# Substitutions in a minibinder for RNA 3'-terminal-phosphate cyclase

## The starting complex

The starting design is an 81-residue minibinder modelled against RNA 3'-terminal-phosphate cyclase (ATP) from Gammaproteobacteria, possibly one domain of it. All structures and binding outcomes here come from computation, not experiment.

Target: MSAEKVAHQLASEAKRYLASPAAVGEYLADQLILPLALAGDGSFTVAKTSAHLLTNIAVVEQFLPVRFSCEPLDGGYLIQVRG

Starting design: MTREEAVAKFKAIVEKAYNGDDAYFEEGEDVTIQLLSEGYTTAKVLQIIYAAAEDYDENEYPEVYDKMDDAHDSAVRKYRQ

The two are predicted to dock like this:
Amino acid sequence: MSAEKVAHQLASEAKRYLASPAAVGEYLADQLILPLALAGDGSFTVAKTSAHLLTNIAVVEQFLPVRFSCEPLDGGYLIQVRG
Amino acid sequence: MTREEAVAKFKAIVEKAYNGDDAYFEEGEDVTIQLLSEGYTTAKVLQIIYAAAEDYDENEYPEVYDKMDDAHDSAVRKYRQ
Repeated sequence: MSAEKVAHQLASEAKRYLASPAAVGEYLADQLILPLALAGDGSFTVAKTSAHLLTNIAVVEQFLPVRFSCEPLDGGYLIQVRG
Repeated sequence: MTREEAVAKFKAIVEKAYNGDDAYFEEGEDVTIQLLSEGYTTAKVLQIIYAAAEDYDENEYPEVYDKMDDAHDSAVRKYRQ
């Protein structure tokens, strides 16, 4: 199975879990960065950013041709990726 | 401006936030808006801010990070208008 196909499967599973509007916890947010980056598309919300989350994003952006955004909301941030 | 130059600018601003100098807010907004205008993503600007704040442990000094987040978020809202 190619890396692109594995990433798509993981991103699809993650999107199913994130269909609700609830903010994702810190631990889960860290775990979602690589799968969403491999898919090249997706989003989730967090209550706050952290140094660990932002470092994870920065590292992934070094190795994959994707860009993340962190858009402020009234109660947290929308984390988005596009390839 | 380069990432290194941006980190240096934010380091000075972080010190103002730590010391209770309210100038951090407008200065943080201005550098953020400049970076966004140059094509940096909102995520990349936050990454630079957090790199500039690294001498302050996030768990020990959450208020420093909250202040810098607030300036960044305000700048993003202004830039998106």

The binder's helix 3 lies against a target helix bearing Ala51, Leu54 and Ala58, and against the strand running from target Arg67 to Pro72. Binder helix 4 meets target Glu71, Pro72, Leu73 and Tyr77, and binder loops add peripheral contacts. Each variant is built from, and compared with, the current lead.

## Helices 3 and 4

The first variant changes binder leucine 46 to isoleucine and arginine 80 to glutamine. Leu46 packs against target Leu54 and Cys70, while Arg80 forms a salt bridge with target Glu71. Predicted affinity falls sharply. No reliable binding mode emerges, and altered packing cannot be separated from the lost charge.

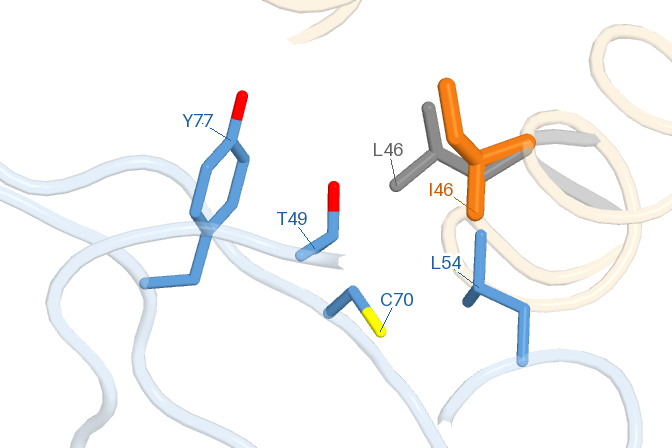
Leucine 46 to isoleucine, overlaid on the earlier pose near target Leu54 and Cys70, with the old side chain gray, the new one orange and target residues blue. Only one of the repeated predictions is pictured each time, with dashes for its possible hydrogen bonds; a bond that most other predictions lack is treated as absent in the text.

In helix 4, binder arginine 77 to phenylalanine is paired with arginine 80 to lysine. Arg77 rests on target Pro72 and hydrogen-bonds to the Leu73 backbone; Arg80 pairs with target Glu71. The variant is predicted to bind far more weakly and cannot be placed confidently. Lysine keeps its charge, so the phenylalanine is a plausible but unproven cause.

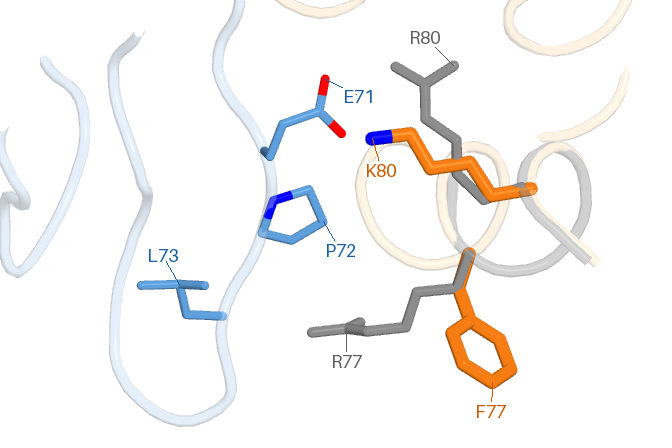
Arginine 77 to phenylalanine and arginine 80 to lysine, overlaid on the earlier pose beside target Glu71, Pro72 and Leu73.

Binder leucine 46 to valine, made alone, alters the contact with target Leu54 and Cys70. It is predicted to be severely damaging, leaving no dependable pose. Valine is shorter and branches next to the backbone, so it probably reaches the target poorly and suits the helix less.

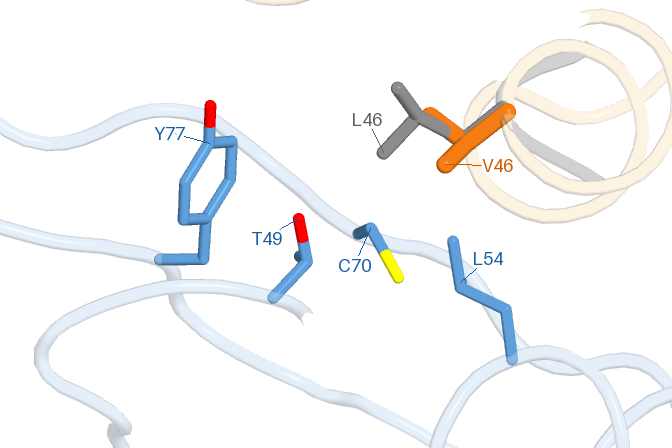
Leucine 46 to valine, overlaid on the earlier pose near target Leu54 and Cys70.

Binder aspartate 69 to glutamate lengthens a helix 4 side chain that only grazes target Thr49 and Tyr77. The modelled interface improves, and this variant becomes the current lead. Glu69 hydrogen-bonds to target Thr49, apparently because the extra methylene brings its carboxylate within reach.

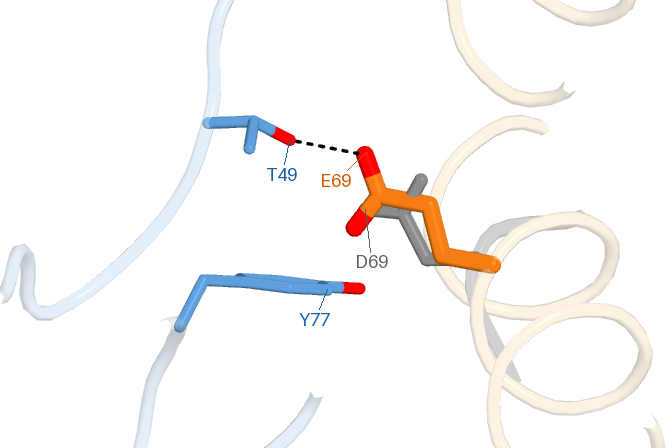
Aspartate 69 to glutamate, with target Thr49 and Tyr77.

## Along the target strand

The next variant changes binder tyrosine 40 to phenylalanine, threonine 41 to valine and alanine 43 to aspartate. Tyr40 brushes target Arg67, Thr41 packs on it and hydrogen-bonds to the Phe68 backbone, and Ala43 sits against target Phe68, Ser69 and Cys70. Predicted binding is much weaker, with no convincing pose. Burying a charge or removing the threonine hydroxyl could each be responsible.

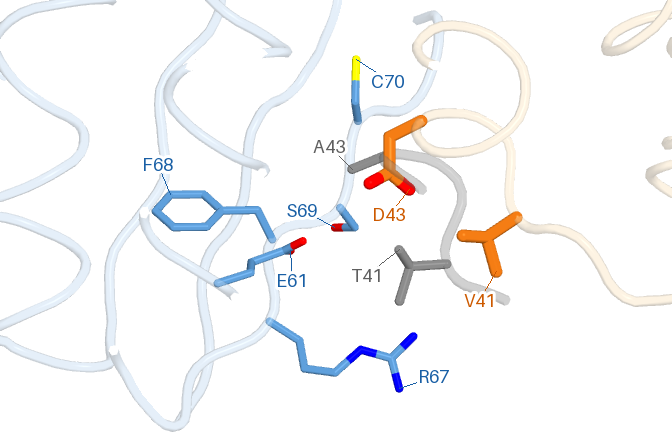
Alanine 43 to aspartate and threonine 41 to valine, with target Glu61 and Arg67 to Cys70.

Binder tyrosine 40 to arginine accompanies histidine 72 to tyrosine. The old residues lightly touch target Arg67 and Cys70, respectively. Predicted affinity rises, and both substitutions enter the current lead. Arg40 remains marginal, but binder Tyr72 hydrogen-bonds to the target Cys70 backbone and packs on target Tyr77, making it the likelier contributor. Binder Leu46 and Glu69 also gain contacts with target Thr49 and Tyr77, respectively, while Ala43 loses target Cys70.

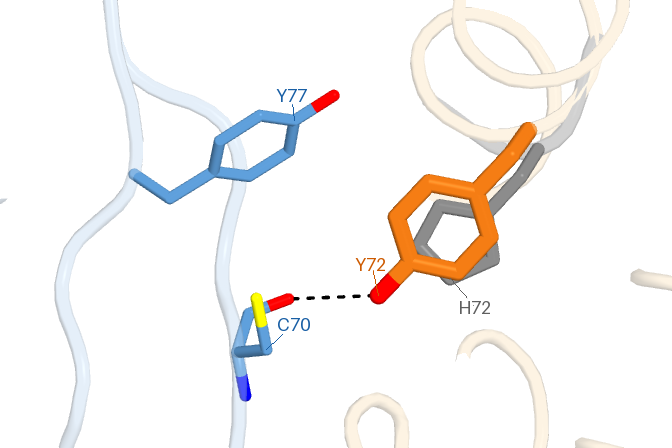
Histidine 72 to tyrosine, with target Cys70 and Tyr77.

In helix 3, binder threonine 42 to asparagine is combined with leucine 46 to tyrosine. Thr42 hydrogen-bonds to target Glu71 and the Cys70 backbone; Leu46 packs among target Thr49, Leu54 and Cys70. The modelled interface deteriorates markedly, and placement becomes uncertain. The ring may crowd this space, though the asparagine could also contribute.

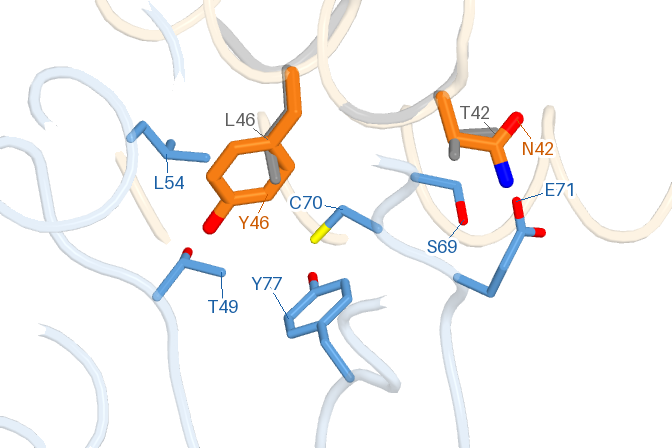
Leucine 46 to tyrosine and threonine 42 to asparagine, overlaid on the earlier pose near target Leu54, Cys70 and Glu71.

## The target helix and neighbouring loops

Binder tyrosine 50 to glutamine, glutamate 58 to serine and arginine 77 to phenylalanine come together. Tyr50 hydrogen-bonds to target Thr49 and covers Ser50, Ala51 and Leu54. Glu58 contacts target Ser50 and Ala51, near the like-charged target Glu26, while Arg77 engages target Pro72, Leu73 and Asp74. Predicted affinity drops steeply, and no trustworthy complex forms. Losing the broad tyrosine ring is one of several possible causes.

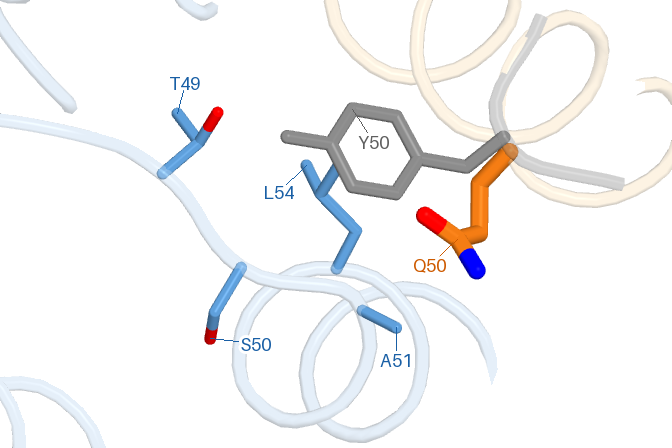
Tyrosine 50 to glutamine, overlaid on the earlier pose beside target Thr49, Ser50, Ala51 and Leu54.

Binder alanine 43 to glutamine replaces only the methyl group lying against target Phe68 and Ser69. This variant is predicted to bind far more weakly. Its pose is unresolved, which suggests little room for a larger side chain between the target's strand and helix.

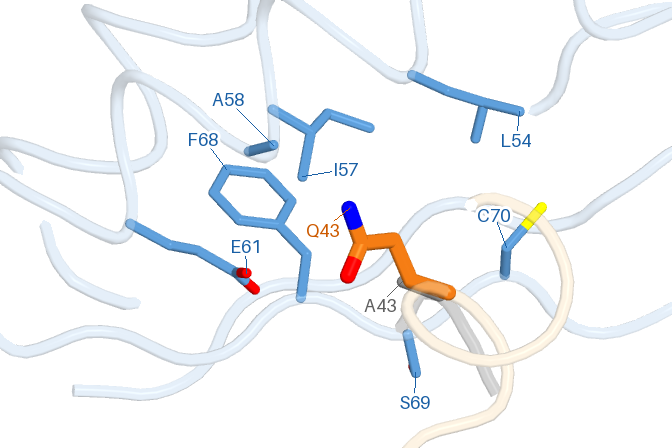
Alanine 43 to glutamine, with target Leu54, Ile57, Phe68 and Ser69.

Another variant changes binder arginine 40 to phenylalanine, alanine 43 to isoleucine and leucine 46 to asparagine. Arg40 skims target Arg67, Ala43 meets target Phe68 and Ser69, and Leu46 contacts target Thr49, Leu54 and Cys70. The combination is predicted to be highly damaging and yields no credible pose. Crowding at 43 and polarity at 46 are both reasonable suspects.

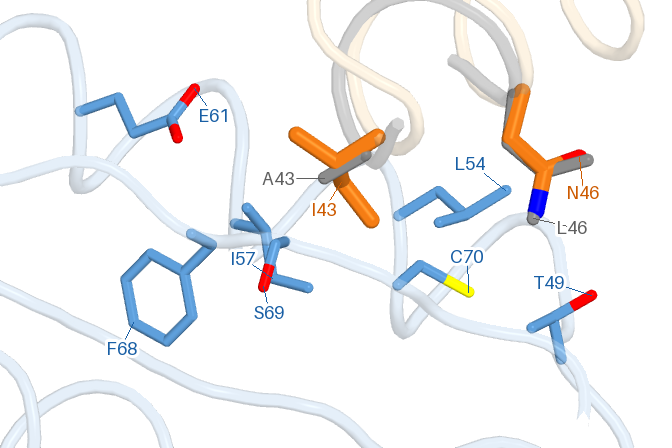
Alanine 43 to isoleucine and leucine 46 to asparagine, with target Leu54, Phe68 and Cys70.

Binder glutamate 58 to isoleucine and arginine 77 to leucine replace charged residues that contact target Ser50 and Ala51, and target Pro72, Leu73 and Asp74, respectively. Predicted binding is much weaker. Ile58 makes no lasting contact, and Leu77 scarcely reaches target Pro72. Hydrogen bonds from binder Thr42 to target Glu71 and binder Glu69 to target Thr49 also disappear. Aliphatic groups seem poor replacements at these polar edges.

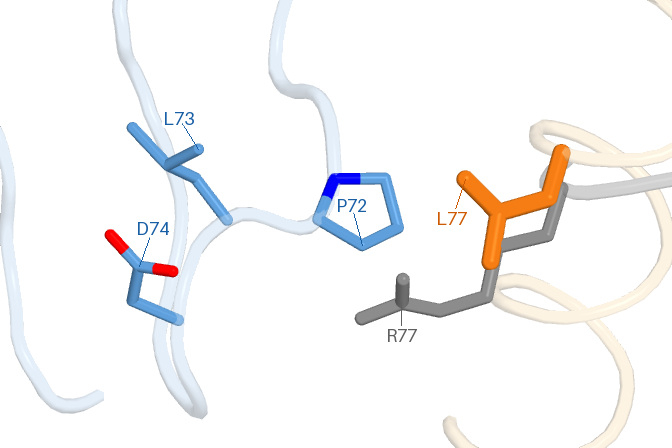
Arginine 77 to leucine, with target Pro72, Leu73 and Asp74.

## The central contacts and helix 4

Binder leucine 46 to methionine is paired with tyrosine 79 to phenylalanine. Leu46 touches target Thr49, Leu54 and Cys70; Tyr79 has no persistent target contact. The pair is predicted to be advantageous and joins the current lead. Met46 packs on target Leu54 and Tyr77, while Phe79 stays uninvolved. Binder Tyr50 gains packing on target Thr49, and binder Glu69 loses its bond to target Tyr77. Methionine's flexible reach probably helps, although it is not tested alone.

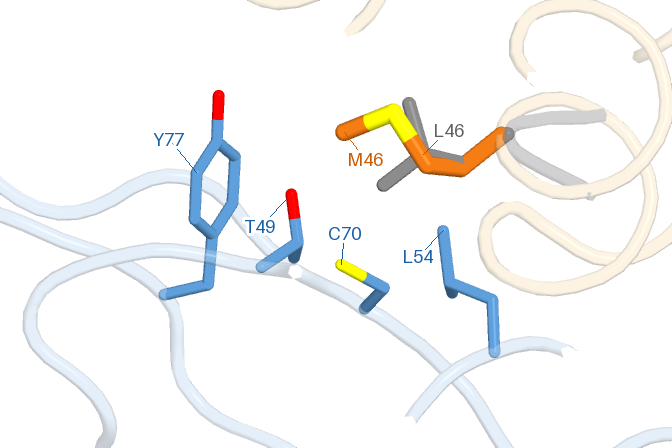
Leucine 46 to methionine, with target Thr49, Leu54, Cys70 and Tyr77.

Binder alanine 43 to methionine, tyrosine 50 to leucine and glutamate 69 to glutamine follow. Ala43 lies on target Phe68 and Ser69, Tyr50 spans target Thr49 to Leu54, and Glu69 hydrogen-bonds to target Thr49. Predicted affinity falls heavily. Met43 adds target Ile57, Cys70 and Ile79, Gln69 keeps its bond, and binder Gln47 gains hydrogen bonds. However, Leu50 loses target Thr49 and Ser50, binder Thr41 loses its bond to target Phe68, and binder Arg77 leaves target Pro72. The added packing apparently fails to compensate.

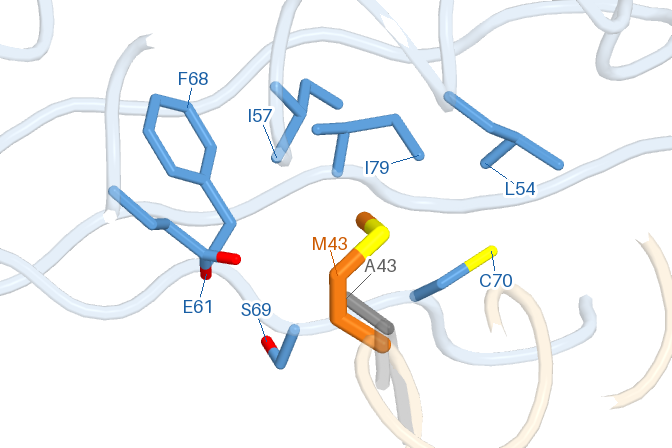
Alanine 43 to methionine, with target Ile57, Phe68, Ser69, Cys70 and Ile79.

Binder arginine 80 to asparagine removes the charge that pairs with target Glu71. The substitution is predicted to be tolerated, with essentially no change, and the current lead keeps arginine. Asn80 hydrogen-bonds to the same glutamate, suggesting that a neutral polar contact can suffice.

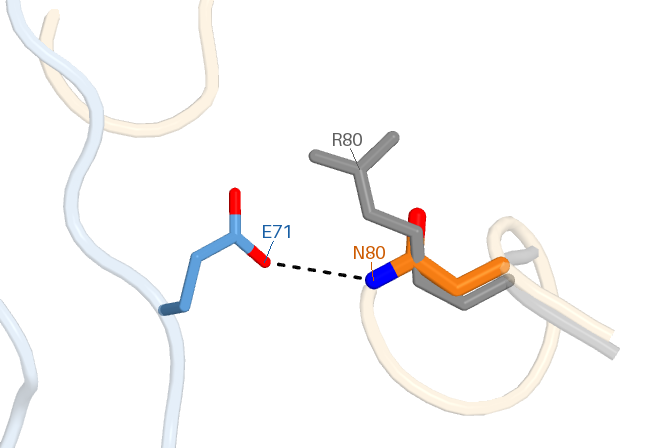
Arginine 80 to asparagine, with target Glu71.

## The binder's loops and the start of helix 3

Binder glycine 39 to asparagine, arginine 40 to methionine and threonine 42 to glutamate are made together. The Gly39 backbone hydrogen-bonds to target Arg67, Arg40 brushes that residue, and Thr42 bonds to target Cys70 and Glu71. This variant is predicted to bind more tightly and becomes the current lead. Asn39 adds a side-chain bond to target Arg67, while Met40 stays peripheral. Glu42 keeps the Cys70 bond and packs on target Ser69, but leaves Glu71. Binder Thr41 trades its bond to target Phe68 for one to Glu61, binder Lys44 loses its salt bridge to Glu61, and binder Ala43 gives up Ser69 while bonding backbone to backbone with Phe68. The predicted gain may reflect this whole rearrangement.

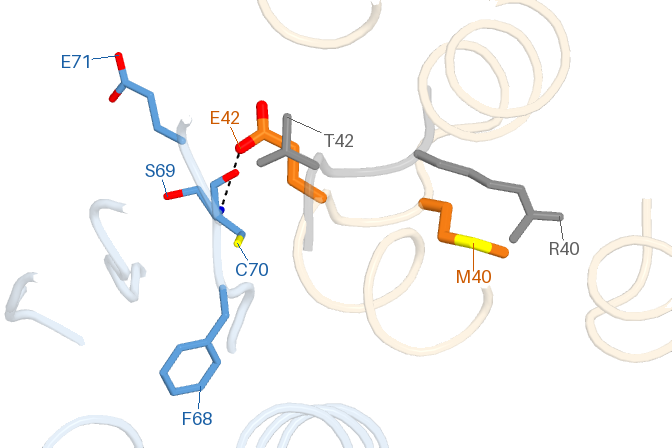
Threonine 42 to glutamate and arginine 40 to methionine, with target Phe68 to Glu71.

Binder glutamate 58 to lysine accompanies glutamate 69 to aspartate. By now Glu58 lacks a stable target contact, and Glu69 only grazes target Thr49 and Tyr77. Predicted affinity is about level, and neither substitution is kept. Lys58 hydrogen-bonds to the target Thr49 backbone, Asp69 just reaches target Tyr77, and packing on Thr49 passes from binder Tyr50 to Met46. Both positions may matter little in this arrangement, or their effects may cancel.

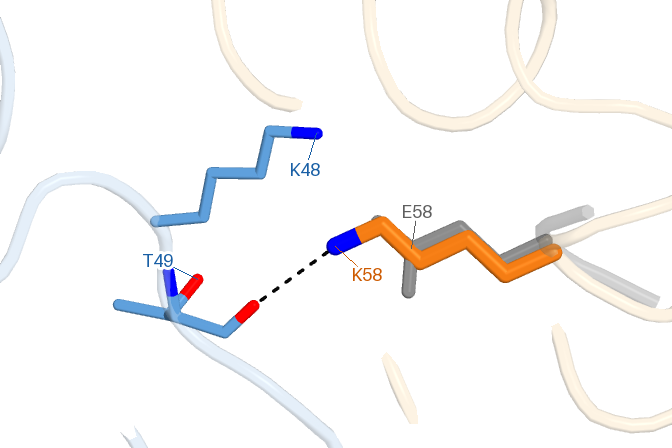
Glutamate 58 to lysine, with target Lys48 and Thr49.

Binder asparagine 39 to arginine is combined with glutamate 42 to tryptophan and lysine 44 to histidine. Asn39 bonds to target Arg67, Glu42 lies along target Ser69 and Cys70, and Lys44 lightly touches target Ala58 and Glu61. The modelled interface deteriorates severely, with no settled pose. Repulsion from target Arg67 and tryptophan's bulk are both possible explanations.

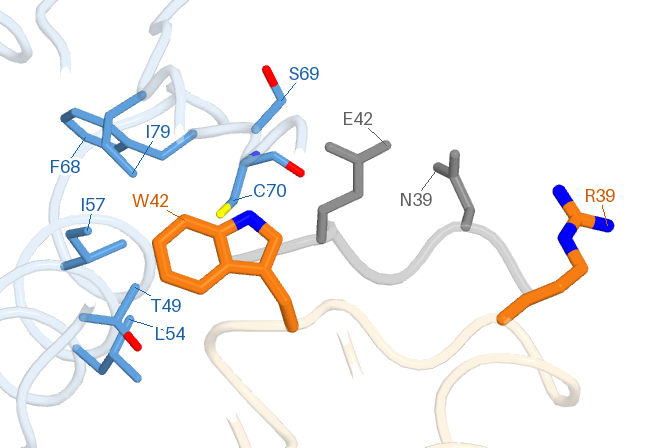
Glutamate 42 to tryptophan and asparagine 39 to arginine, with target Leu54, Phe68, Ser69 and Cys70.

## The complete interface

The best design carries Asn39, Met40, Glu42, Met46, Glu69, Tyr72 and Phe79 in place of the starting residues. Its interface is modelled confidently, and its predicted binding is far stronger than the starting design's.

Final design: MTREEAVAKFKAIVEKAYNGDDAYFEEGEDVTIQLLSENMTEAKVMQIIYAAAEDYDENEYPEVYDKMEDAYDSAVRKFRQ

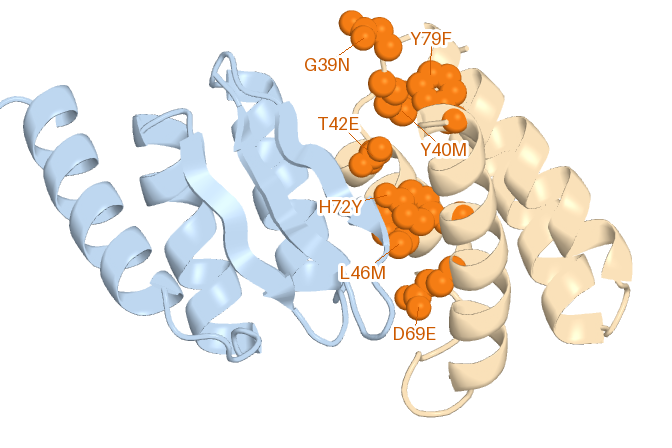
The final complex, with the target pale blue, the binder pale orange and side chains that differ from the start as orange spheres.

The predictions favor a close-fitting helix 3, with small alanine at binder position 43 against target Phe68 and a long, flexible hydrophobic residue at 46 against target Leu54 and Tyr77. Binder Gln47 and Tyr50 cover the target helix, with the tyrosine also bonding to target Thr49. Along the strand, the favored design uses polar groups: binder Asn39 for target Arg67, and binder Glu42 and Tyr72 for the target Cys70 backbone. Binder Thr41 bonds to target Glu61.

In helix 4, binder Asp73, Val76 and Arg77 surround target Pro72, and position 80 accepts arginine or asparagine opposite target Glu71. The predictions argue most directly against glutamine at binder 43 and valine at 46. Combined substitutions also caution against other large residues at 43, isoleucine, tyrosine or asparagine at 46, losing the ring at 50, and hydrophobic replacements at 77.